# Side-chain recognition between a minibinder and a glyoxalase-family protein

The target is a glyoxalase/fosfomycin resistance/dioxygenase domain-containing protein from Bacillales.

Target sequence: MTYKATPFILLDGQAREAIRFYESALGAQVVLVKTYGEAPDADDQGLSAEARERVTHSVLVFGGAELYVADCLPEEPAHAGPRVQICVTAPDVAASTRIFSALKDGGEVVAPLEPIYFSPAYGIVRDRYGVTFQIFTERPAEN

Starting minibinder, 74 residues: MSRRERRIRRRIRALRRLLRSLLRQFFDDEDEVDALETPVIASLEEFLERHIDRLTFSDGVALLHLAFQQILRR

Here is the predicted structure of the unmutated complex.
């Protein structure tokens, strides 16, 4: 497997509407939609009716591409950057290091590229044009 | 009482619920769900402790979804 780049669209409460629009406009197929109100312990959170309808995550597919669409939380600060981020899944640490180093030149490191439990290297960088990239390194495949 | 600590606790609670919801779609055994969830949430908590001031909740959701895809590839 090589690289995968997935657009991640973050909205402010309009994700359900946008998902329906992308189904119609792009012919996208909705694979998954989850809201805050659908969680098993949602009542323990004290969420408003509006917050319960917000989309925590969704996956749309059209052609061979995936698209992520979600809503921010109502109390979350407004995004400083564009509403679209790019999630890159790199095949190994050398690849993710090359991409991350190139993107950070003239940009801003939001989270440095470093290991986490489920990725040998993960980081977030905003490039010189204001585009946010999440760089995620795949773990080696298991047989 | 720290505002920062409350933000981290709130986000971890929300991310944990999301991860359990995803795992239960593919795994029926609650002990297996717990075993898969525990190290992921611990790692996310450590990550948030270091970076919460620069992250949106949705950054954490995207990371969680990517981690979930890795679990399914096994």
């Amino acid at each position: 497997m090589t690289y995968k780049a997935t657009p991640f669209i973050l909205l402010d409460g309009q994700a359900r509407e946008a998902i329906r629009f992308y189904e119609s406009a792009l012919g996208a197929q909705v694979v998954l939609v989850k809201t805050y109100g659908e969680a098993p312990d949602a009542d323990d959170q004290g969420l408003s009716a509006e917050a319960r309808e917000r989309v925590t995550h969704s996956v749309l597919v059209f052609g061979g591409a995936e698209l992520y669409v979600a809503d921010c939380l109502p109390e979350e600060p407004a995004h400083a950057g564009p509403r679209v981020q790019i999630c890159v899944t790199a095949p190994d640490v050398a690849a993710s290091t090359r991409i991350f180093s190139a993107l950070k030149d003239g940009g801003e490191v939001v989270a440095p590229l470093e290991p986490i439990y489920f990725s040998p290297a993960y980081g977030i960088v905003r490039d010189r044009y204001g585009v946010t990239f999440q760089i995620f390194t795949e773990r080696p495949a298991e047989n | 009482m720290s505002r920062r600590e409350r933000r981290i606790r709130r986000r971890i609670r929300a991310l944990r619920r999301l991860l359990r919801s995803l795992l239960r779609q593919f795994f029926d055994d609650e002990d297996e769900v717990d075993a898969l969830e525990t190290p992921v949430i611990a790692s996310l908590e450590e990550f948030l402790e270091r970076h919460i001031d620069r992250l949106t909740f949705s950054d954490g959701v995207a990371l969680l979804h990517l981690a979930f895809q890795q679990i399914l590839r096994r």

The site is a surface of strands bordered by loops. Binder helix 3 lies across target Phe8, Leu10, Gln85 and Phe136. Helix 1 meets target Thr56 and His57, while helix 2 follows the target stretch from Glu108 to Tyr122, which mixes acidic and aromatic side chains.

All structures and binding outcomes here are computed, not measured. Each design edits the current lead, the best binder so far, and is compared with it.

## 1. Phe47→Tyr and Ser58→Thr

The prediction for Phe47→Tyr with Ser58→Thr is essentially unchanged binding. Tyr47 keeps target Ala111 and Tyr122 and adds Ile116. Thr58 stays against target Leu10, reaches Gln85 and hydrogen-bonds to His79. The added contacts bring no evident advantage, and the starting design remains the current lead.

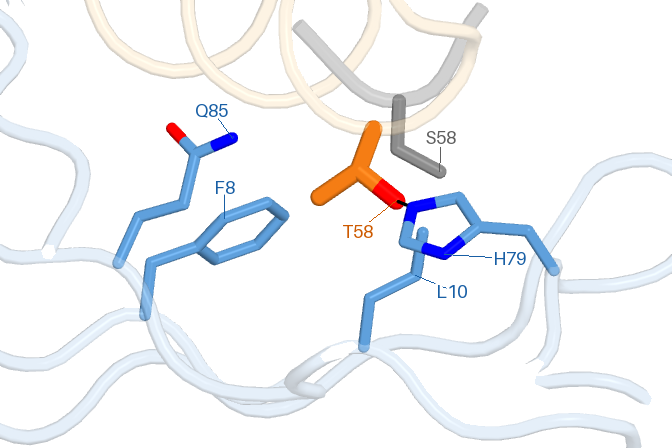
Ser58→Thr near target Phe8, Leu10, His79 and Gln85, with the old binder overlaid on the new pose, the old side chain gray, the new one orange and target residues blue. Only one of the repeated predictions is pictured each time, with dashes for its possible hydrogen bonds; the text counts only contacts that most of the models share.

## 2. Phe47→Met, Arg50→Tyr, Ala62→Ser and Ala67→Thr

Bearing these four edits, the binder is predicted to bind less strongly. No reliable pose emerges, so only the old contacts offer clues. Tyrosine cannot replace Arg50's salt bridge to target Glu114, and hydroxyls arrive where alanines met target Phe8 and Phe118. Either could be costly, as could losing the ring of binder Phe47.

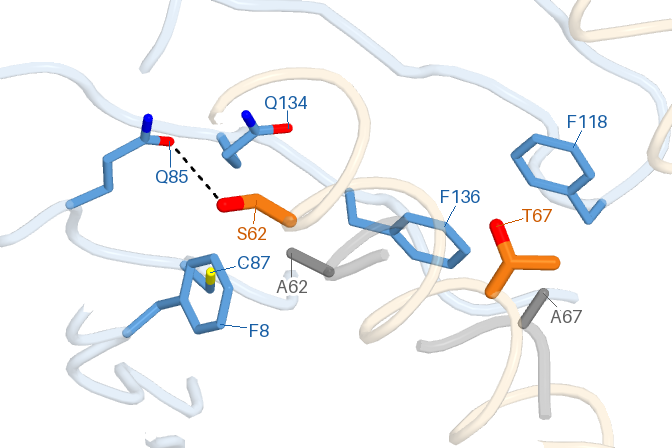
Ala62→Ser and Ala67→Thr, with target Phe8, Gln85, Phe118 and Phe136.

## 3. Arg17→Thr, Thr56→Tyr, His65→Lys and Arg73→Lys

Together, these edits leave predicted binding about where it was. Thr17 gives up target Gln45, while Tyr56 finds target Arg126. Lys65 keeps target Tyr68 and trades Val59 for His57. Lys73 preserves the salt bridge to target Glu138 but sits near the like-charged target Lys4. Gains and losses may cancel, and none of the edits is kept.

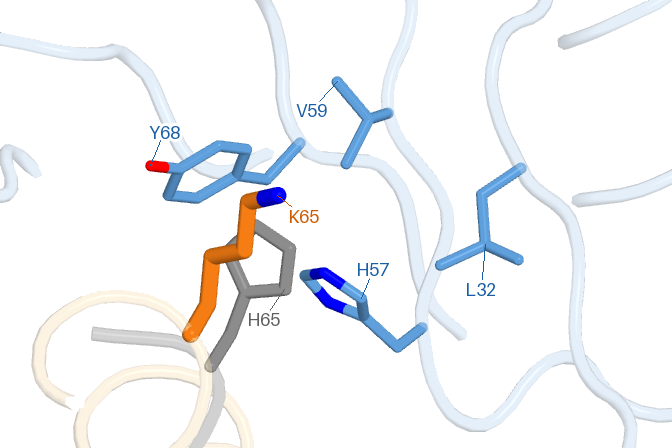
His65→Lys among target Leu32, His57, Val59 and Tyr68.

## 4. Ala14→Thr and Phe57→Tyr

In the model, Ala14→Thr with Phe57→Tyr helps binding. Ala14 had no stable partner, whereas Thr14 touches target Leu73 and hydrogen-bonds to Glu76. Phe57 lay against target Tyr36 and Leu73; Tyr57 sits among target Leu10, Cys72, Glu76 and His79 and bonds to the Leu73 backbone. Both new hydroxyls plausibly suit this acceptor-rich loop, though the design does not separate their effects. It becomes the current lead.

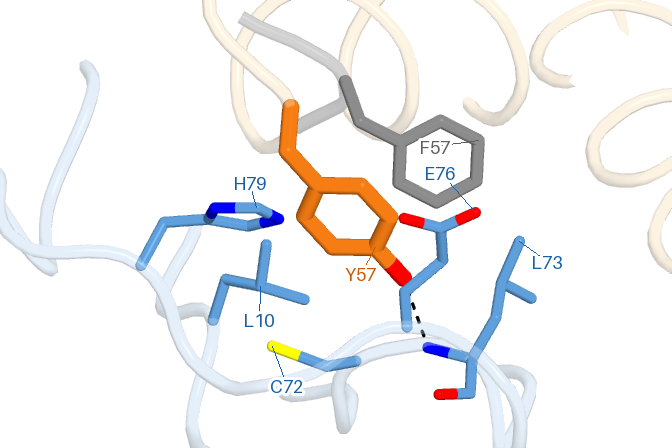
Phe57→Tyr, with the old binder overlaid on the new pose, beside target Leu10, Cys72, Leu73, Glu76 and His79.

## 5. Pro39→Glu, Leu55→Ile, Val61→Gln and Ala62→Val

For these four edits, the prediction is enhanced binding. Glu39 adds a hydrogen bond to target Tyr117, which proline only touched. Val61 made nonpolar contact with target Phe8 and Leu10, whereas Gln61 bonds to the target backbone at Asp71 and Leu73. Val62 sets more bulk against target Phe8 and Gln134, and position 55 stays marginal. No single edit can claim the gain, and all four pass into the current lead.

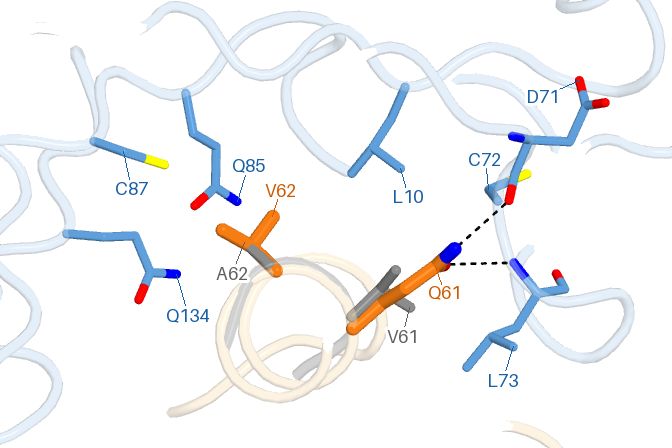
Val61→Gln and Ala62→Val, with target Leu10, Asp71, Leu73, Gln85 and Gln134.

## 6. Gln61→Tyr

With Gln61→Tyr, the binder is expected to bind about as strongly as before. The ring gives up the bonds to the target backbone at Asp71 and Leu73 and rests against target Leu10 and Cys72. Nonpolar contact may compensate for the lost bonds. The current lead keeps Gln61.

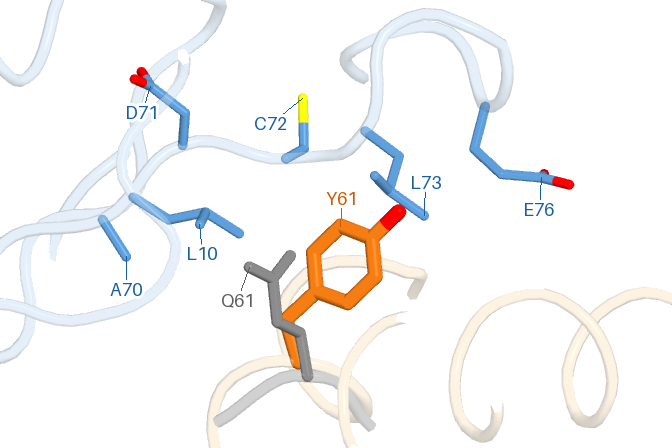
Gln61→Tyr beside target Leu10, Asp71, Cys72 and Leu73.

## 7. Thr14→Trp and His51→Ile

Thr14→Trp and His51→Ile push predicted binding downward. Trp14 still touches target Leu73 and Glu75 but lacks the hydrogen bond that threonine makes to Glu75 in the current lead. Ile51 retains target Ala111 while losing Pro112 and the bond to Glu114. Each edit removes a partner for a target carboxylate, so either could be responsible.

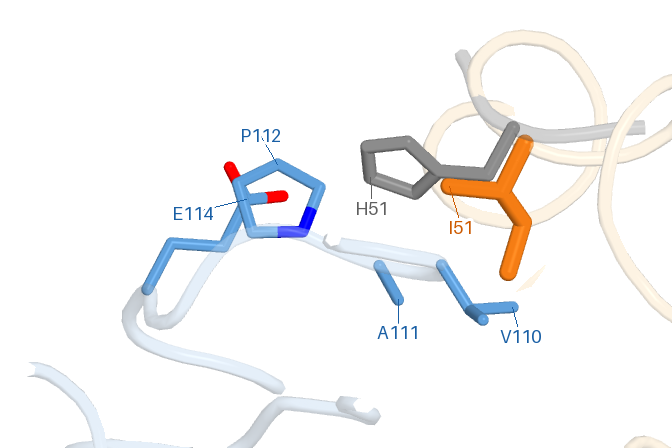
His51→Ile beside target Val110, Ala111, Pro112 and Glu114.

## 8. Gln61→Trp and Arg74→Val

Gln61→Trp with Arg74→Val hurts modelled binding. Trp61 covers target Leu10, Cys72 and Leu73 without glutamine's backbone bonds. Val74 loses contact with target Arg139, which also removes a like-charge pairing. The indole may be too bulky for its site, but the two edits are not tested apart.

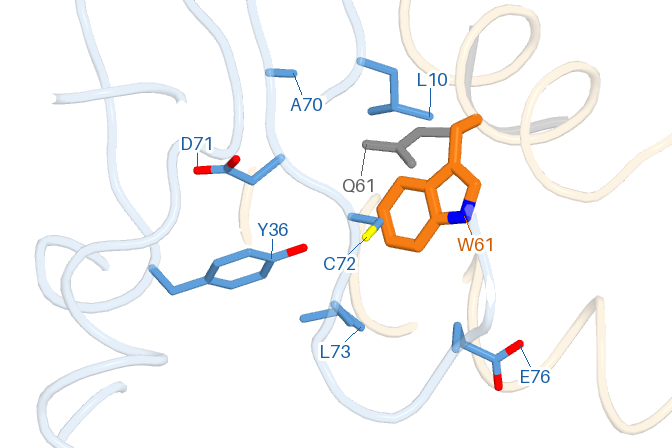
Gln61→Trp among target Leu10, Tyr36, Asp71, Cys72 and Leu73.

## 9. Tyr57→Asn

The computed result for Tyr57→Asn is little change in binding. In the current lead, Tyr57 rests only against target Glu76, and asparagine does the same. Binder Arg54 also regains a salt bridge to target Glu108. A large ring appears dispensable here, although Tyr57 is retained.

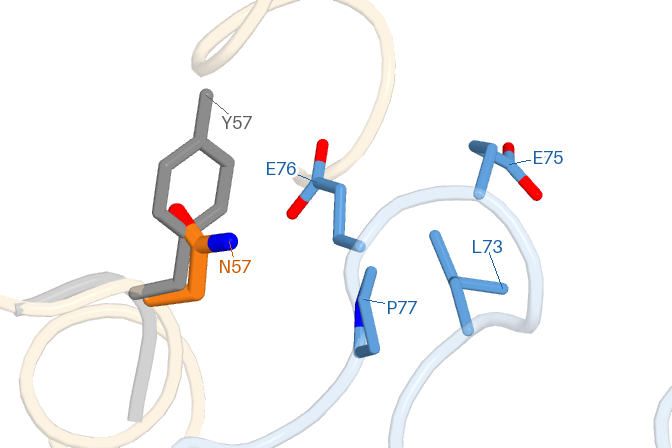
Tyr57→Asn beside target Leu73, Glu75, Glu76 and Pro77.

## 10. His51→Val

Carrying His51→Val, the binder has much the same predicted affinity. Like isoleucine, valine keeps target Ala111 and loses Pro112 and the Glu114 hydrogen bond. That bond therefore seems expendable, which points toward Trp14 as the burden in design 7 without proving it. His51 stays.

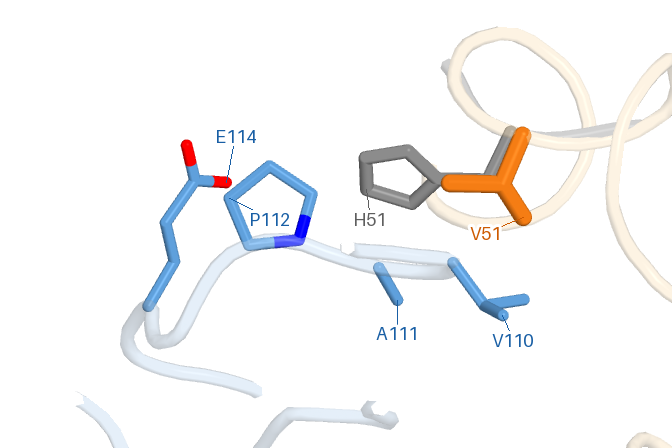
His51→Val with target Val110, Ala111, Pro112 and Glu114.

## 11. Ile55→Leu

Ile55→Leu moves predicted binding upward. Either residue, set in the binder loop before helix 3, only grazes target Val110 and Ile124, so the direct contacts do not explain the result. Leucine, which lacks isoleucine's branch next to the backbone, may suit the turn better. This design, with the starting residue restored at 55, becomes the current lead.

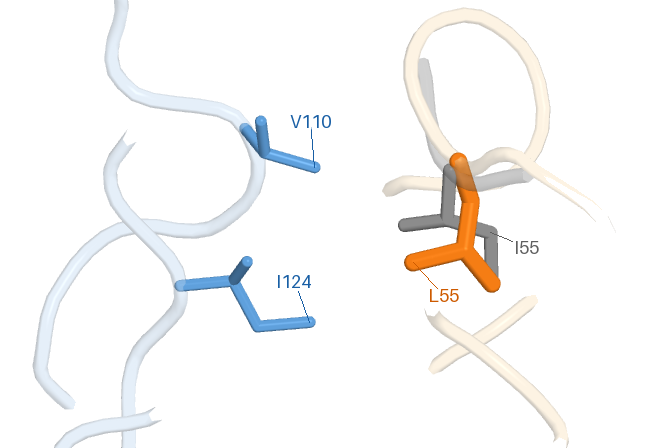
Ile55→Leu near target Val110 and Ile124.

## 12. Gln61→Ile

Gln61→Ile seems neutral for binding in the model. Isoleucine keeps target Leu10 but cannot make the side-chain bonds to the backbone of Asp71 and Leu73. Binder Tyr57 picks up a bond to target Leu73, perhaps compensating. Gln61 remains in the current lead, though its bonds again look replaceable.

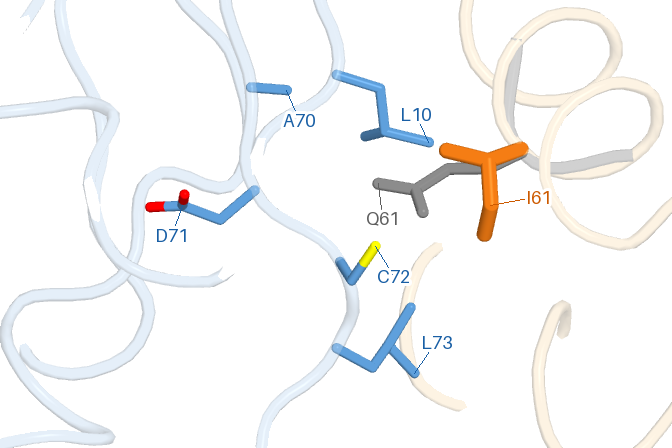
Gln61→Ile beside target Leu10, Asp71, Cys72 and Leu73.

## 13. Tyr57→Phe

For Tyr57→Phe, the prediction is reduced binding. The ring keeps target Glu76 and exchanges Pro77 for Leu73. Nearby, binder Thr14 loses its bond to target Glu76, and binder Gln61 its bond to target Leu73. Since asparagine is tolerated and phenylalanine is not, a polar group at 57 may help organize the surrounding hydrogen bonds.

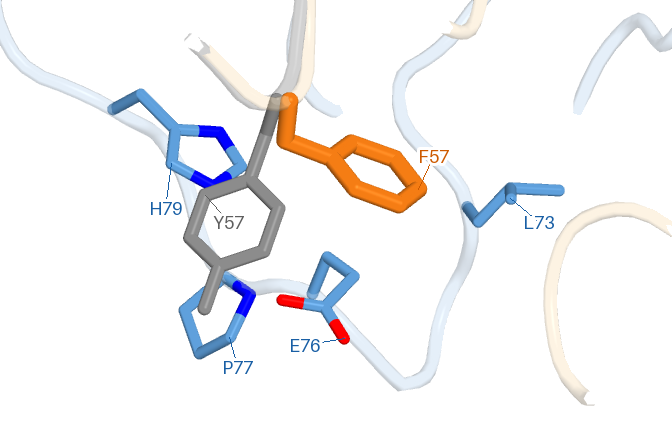
Tyr57→Phe with target Leu73, Glu76, Pro77 and His79.

## 14. Gln61→Met, His65→Tyr, Phe68→Gln and Gln70→Asp

With these four edits, the binder is predicted to bind far less strongly. Met61 forfeits glutamine's bonds to the target backbone, and Gln68 loses phenylalanine's contact with target His57. Asp70 leaves target Phe136 while forming a salt bridge to Arg139. Tyr65 adds target Tyr68 and Ala70, and its backbone partner shifts from target Thr56 to Ser58. Lost nonpolar cover or crowding along helix 3 may outweigh the additions, but no one edit can be blamed.

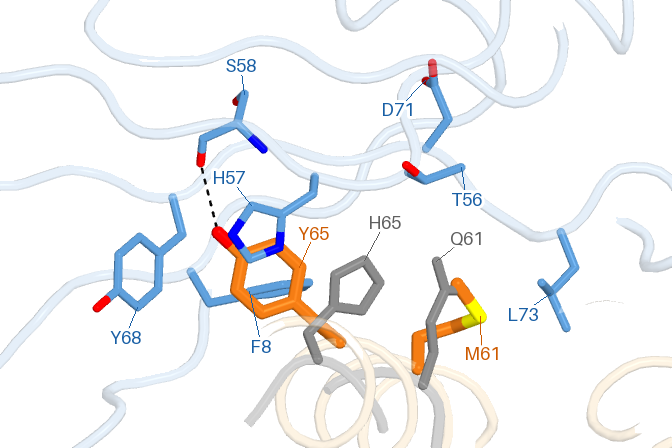
His65→Tyr and Gln61→Met among target Phe8, Thr56, His57, Ser58, Tyr68 and Leu73.

## 15. Thr14→Arg

Thr14→Arg shifts predicted binding in neither direction. Arginine lies along target Glu75 and Glu76 without threonine's hydrogen bond to Glu76. A positive charge beside this acidic pair may offset the loss, although no salt bridge appears. Thr14 is kept.

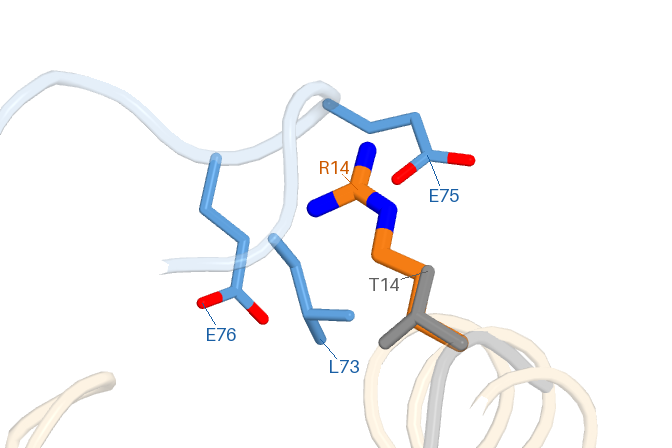
Thr14→Arg beside target Leu73, Glu75 and Glu76.

## 16. Leu22→Gly

Leu22→Gly hurts modelled binding severely. Leucine rests against target Thr56 and His57, whereas glycine holds no lasting contact. Hydrogen bonds to the target from binder Thr14, Gln61 and His65 are also lost. Glycine probably leaves a gap and loosens helix 1, disturbing the interface beyond its own position.

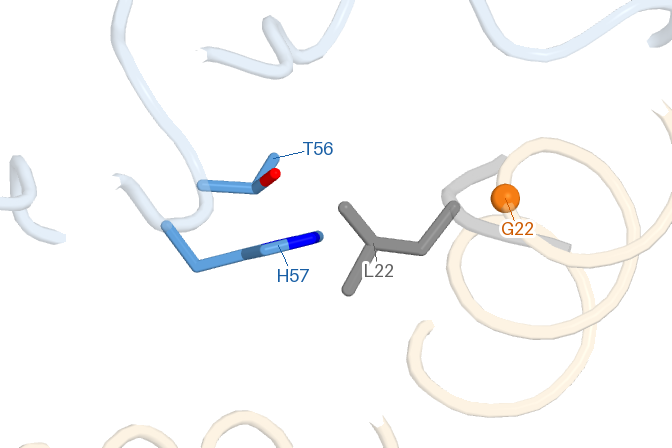
Leu22→Gly opposite target Thr56 and His57.

## 17. Leu63→Phe

The computed result for Leu63→Phe is weaker binding. Phenylalanine keeps target Phe118 and Tyr122 and adds Ile116, but its neighbors rearrange. Binder Phe47 loses target Ile116, binder Val62 loses target Gln85, and binder Leu66 loses target Gln134. The ring likely crowds a space that leucine already fills, and Leu63 stays.

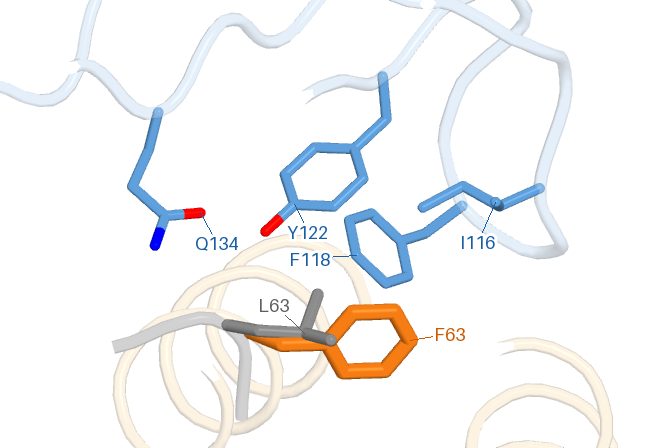
Leu63→Phe among target Ile116, Phe118, Tyr122 and Gln134.

## The final design

Design 11 is the best overall, with far better predicted binding than the start and a confidently modelled interface. It differs from the start by Ala14→Thr, Pro39→Glu, Phe57→Tyr, Val61→Gln and Ala62→Val.

Final sequence: MSRRERRIRRRIRTLRRLLRSLLRQFFDDEDEVDALETEVIASLEEFLERHIDRLTYSDGQVLLHLAFQQILRR

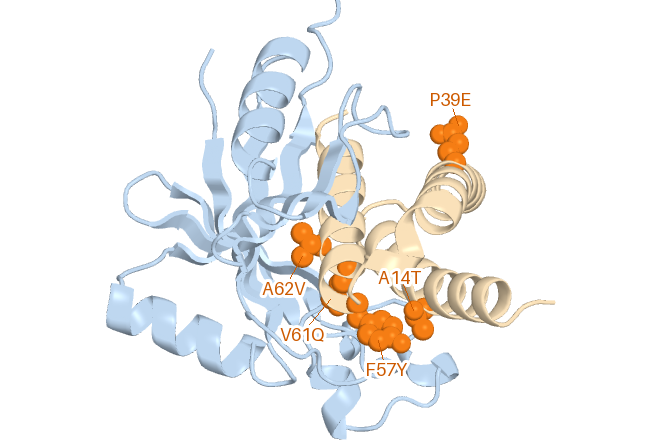
The whole final complex, with the target pale blue, the binder pale orange and side chains that differ from the start as orange spheres.

## What this target wants from a binder

The predictions favor closely fitted aliphatic side chains at the nonpolar contacts. The clearest cases are binder Leu22 against target Thr56 and His57, and binder Leu63 against target Phe118 and Tyr122. Leucine is also preferred to isoleucine at loop position 55. Binder Val62 on target Phe8, and binder Phe68 on target His57, belong to the best design, though neither is tested alone.

Along the target loop from Asp71 to Pro77, the predictions favor polar partners: tyrosine or asparagine at binder position 57, and threonine or arginine at 14. Position 61 accepts glutamine, tyrosine or isoleucine. On helix 2, position 51 takes histidine or valine, and the best design pairs Glu39 with target Tyr117, and Arg50 and Arg54 with target Glu114 and Glu108.

The predictions argue against glycine at 22 and phenylalanine at 57 or 63. Less certainly, since these edits come in combination, they disfavor tryptophan at 14 or 61 and polar replacements for the nonpolar residues of helix 3. Additional contact is no guarantee of stronger predicted binding; a side chain does best when it suits its site and leaves its neighbors well seated.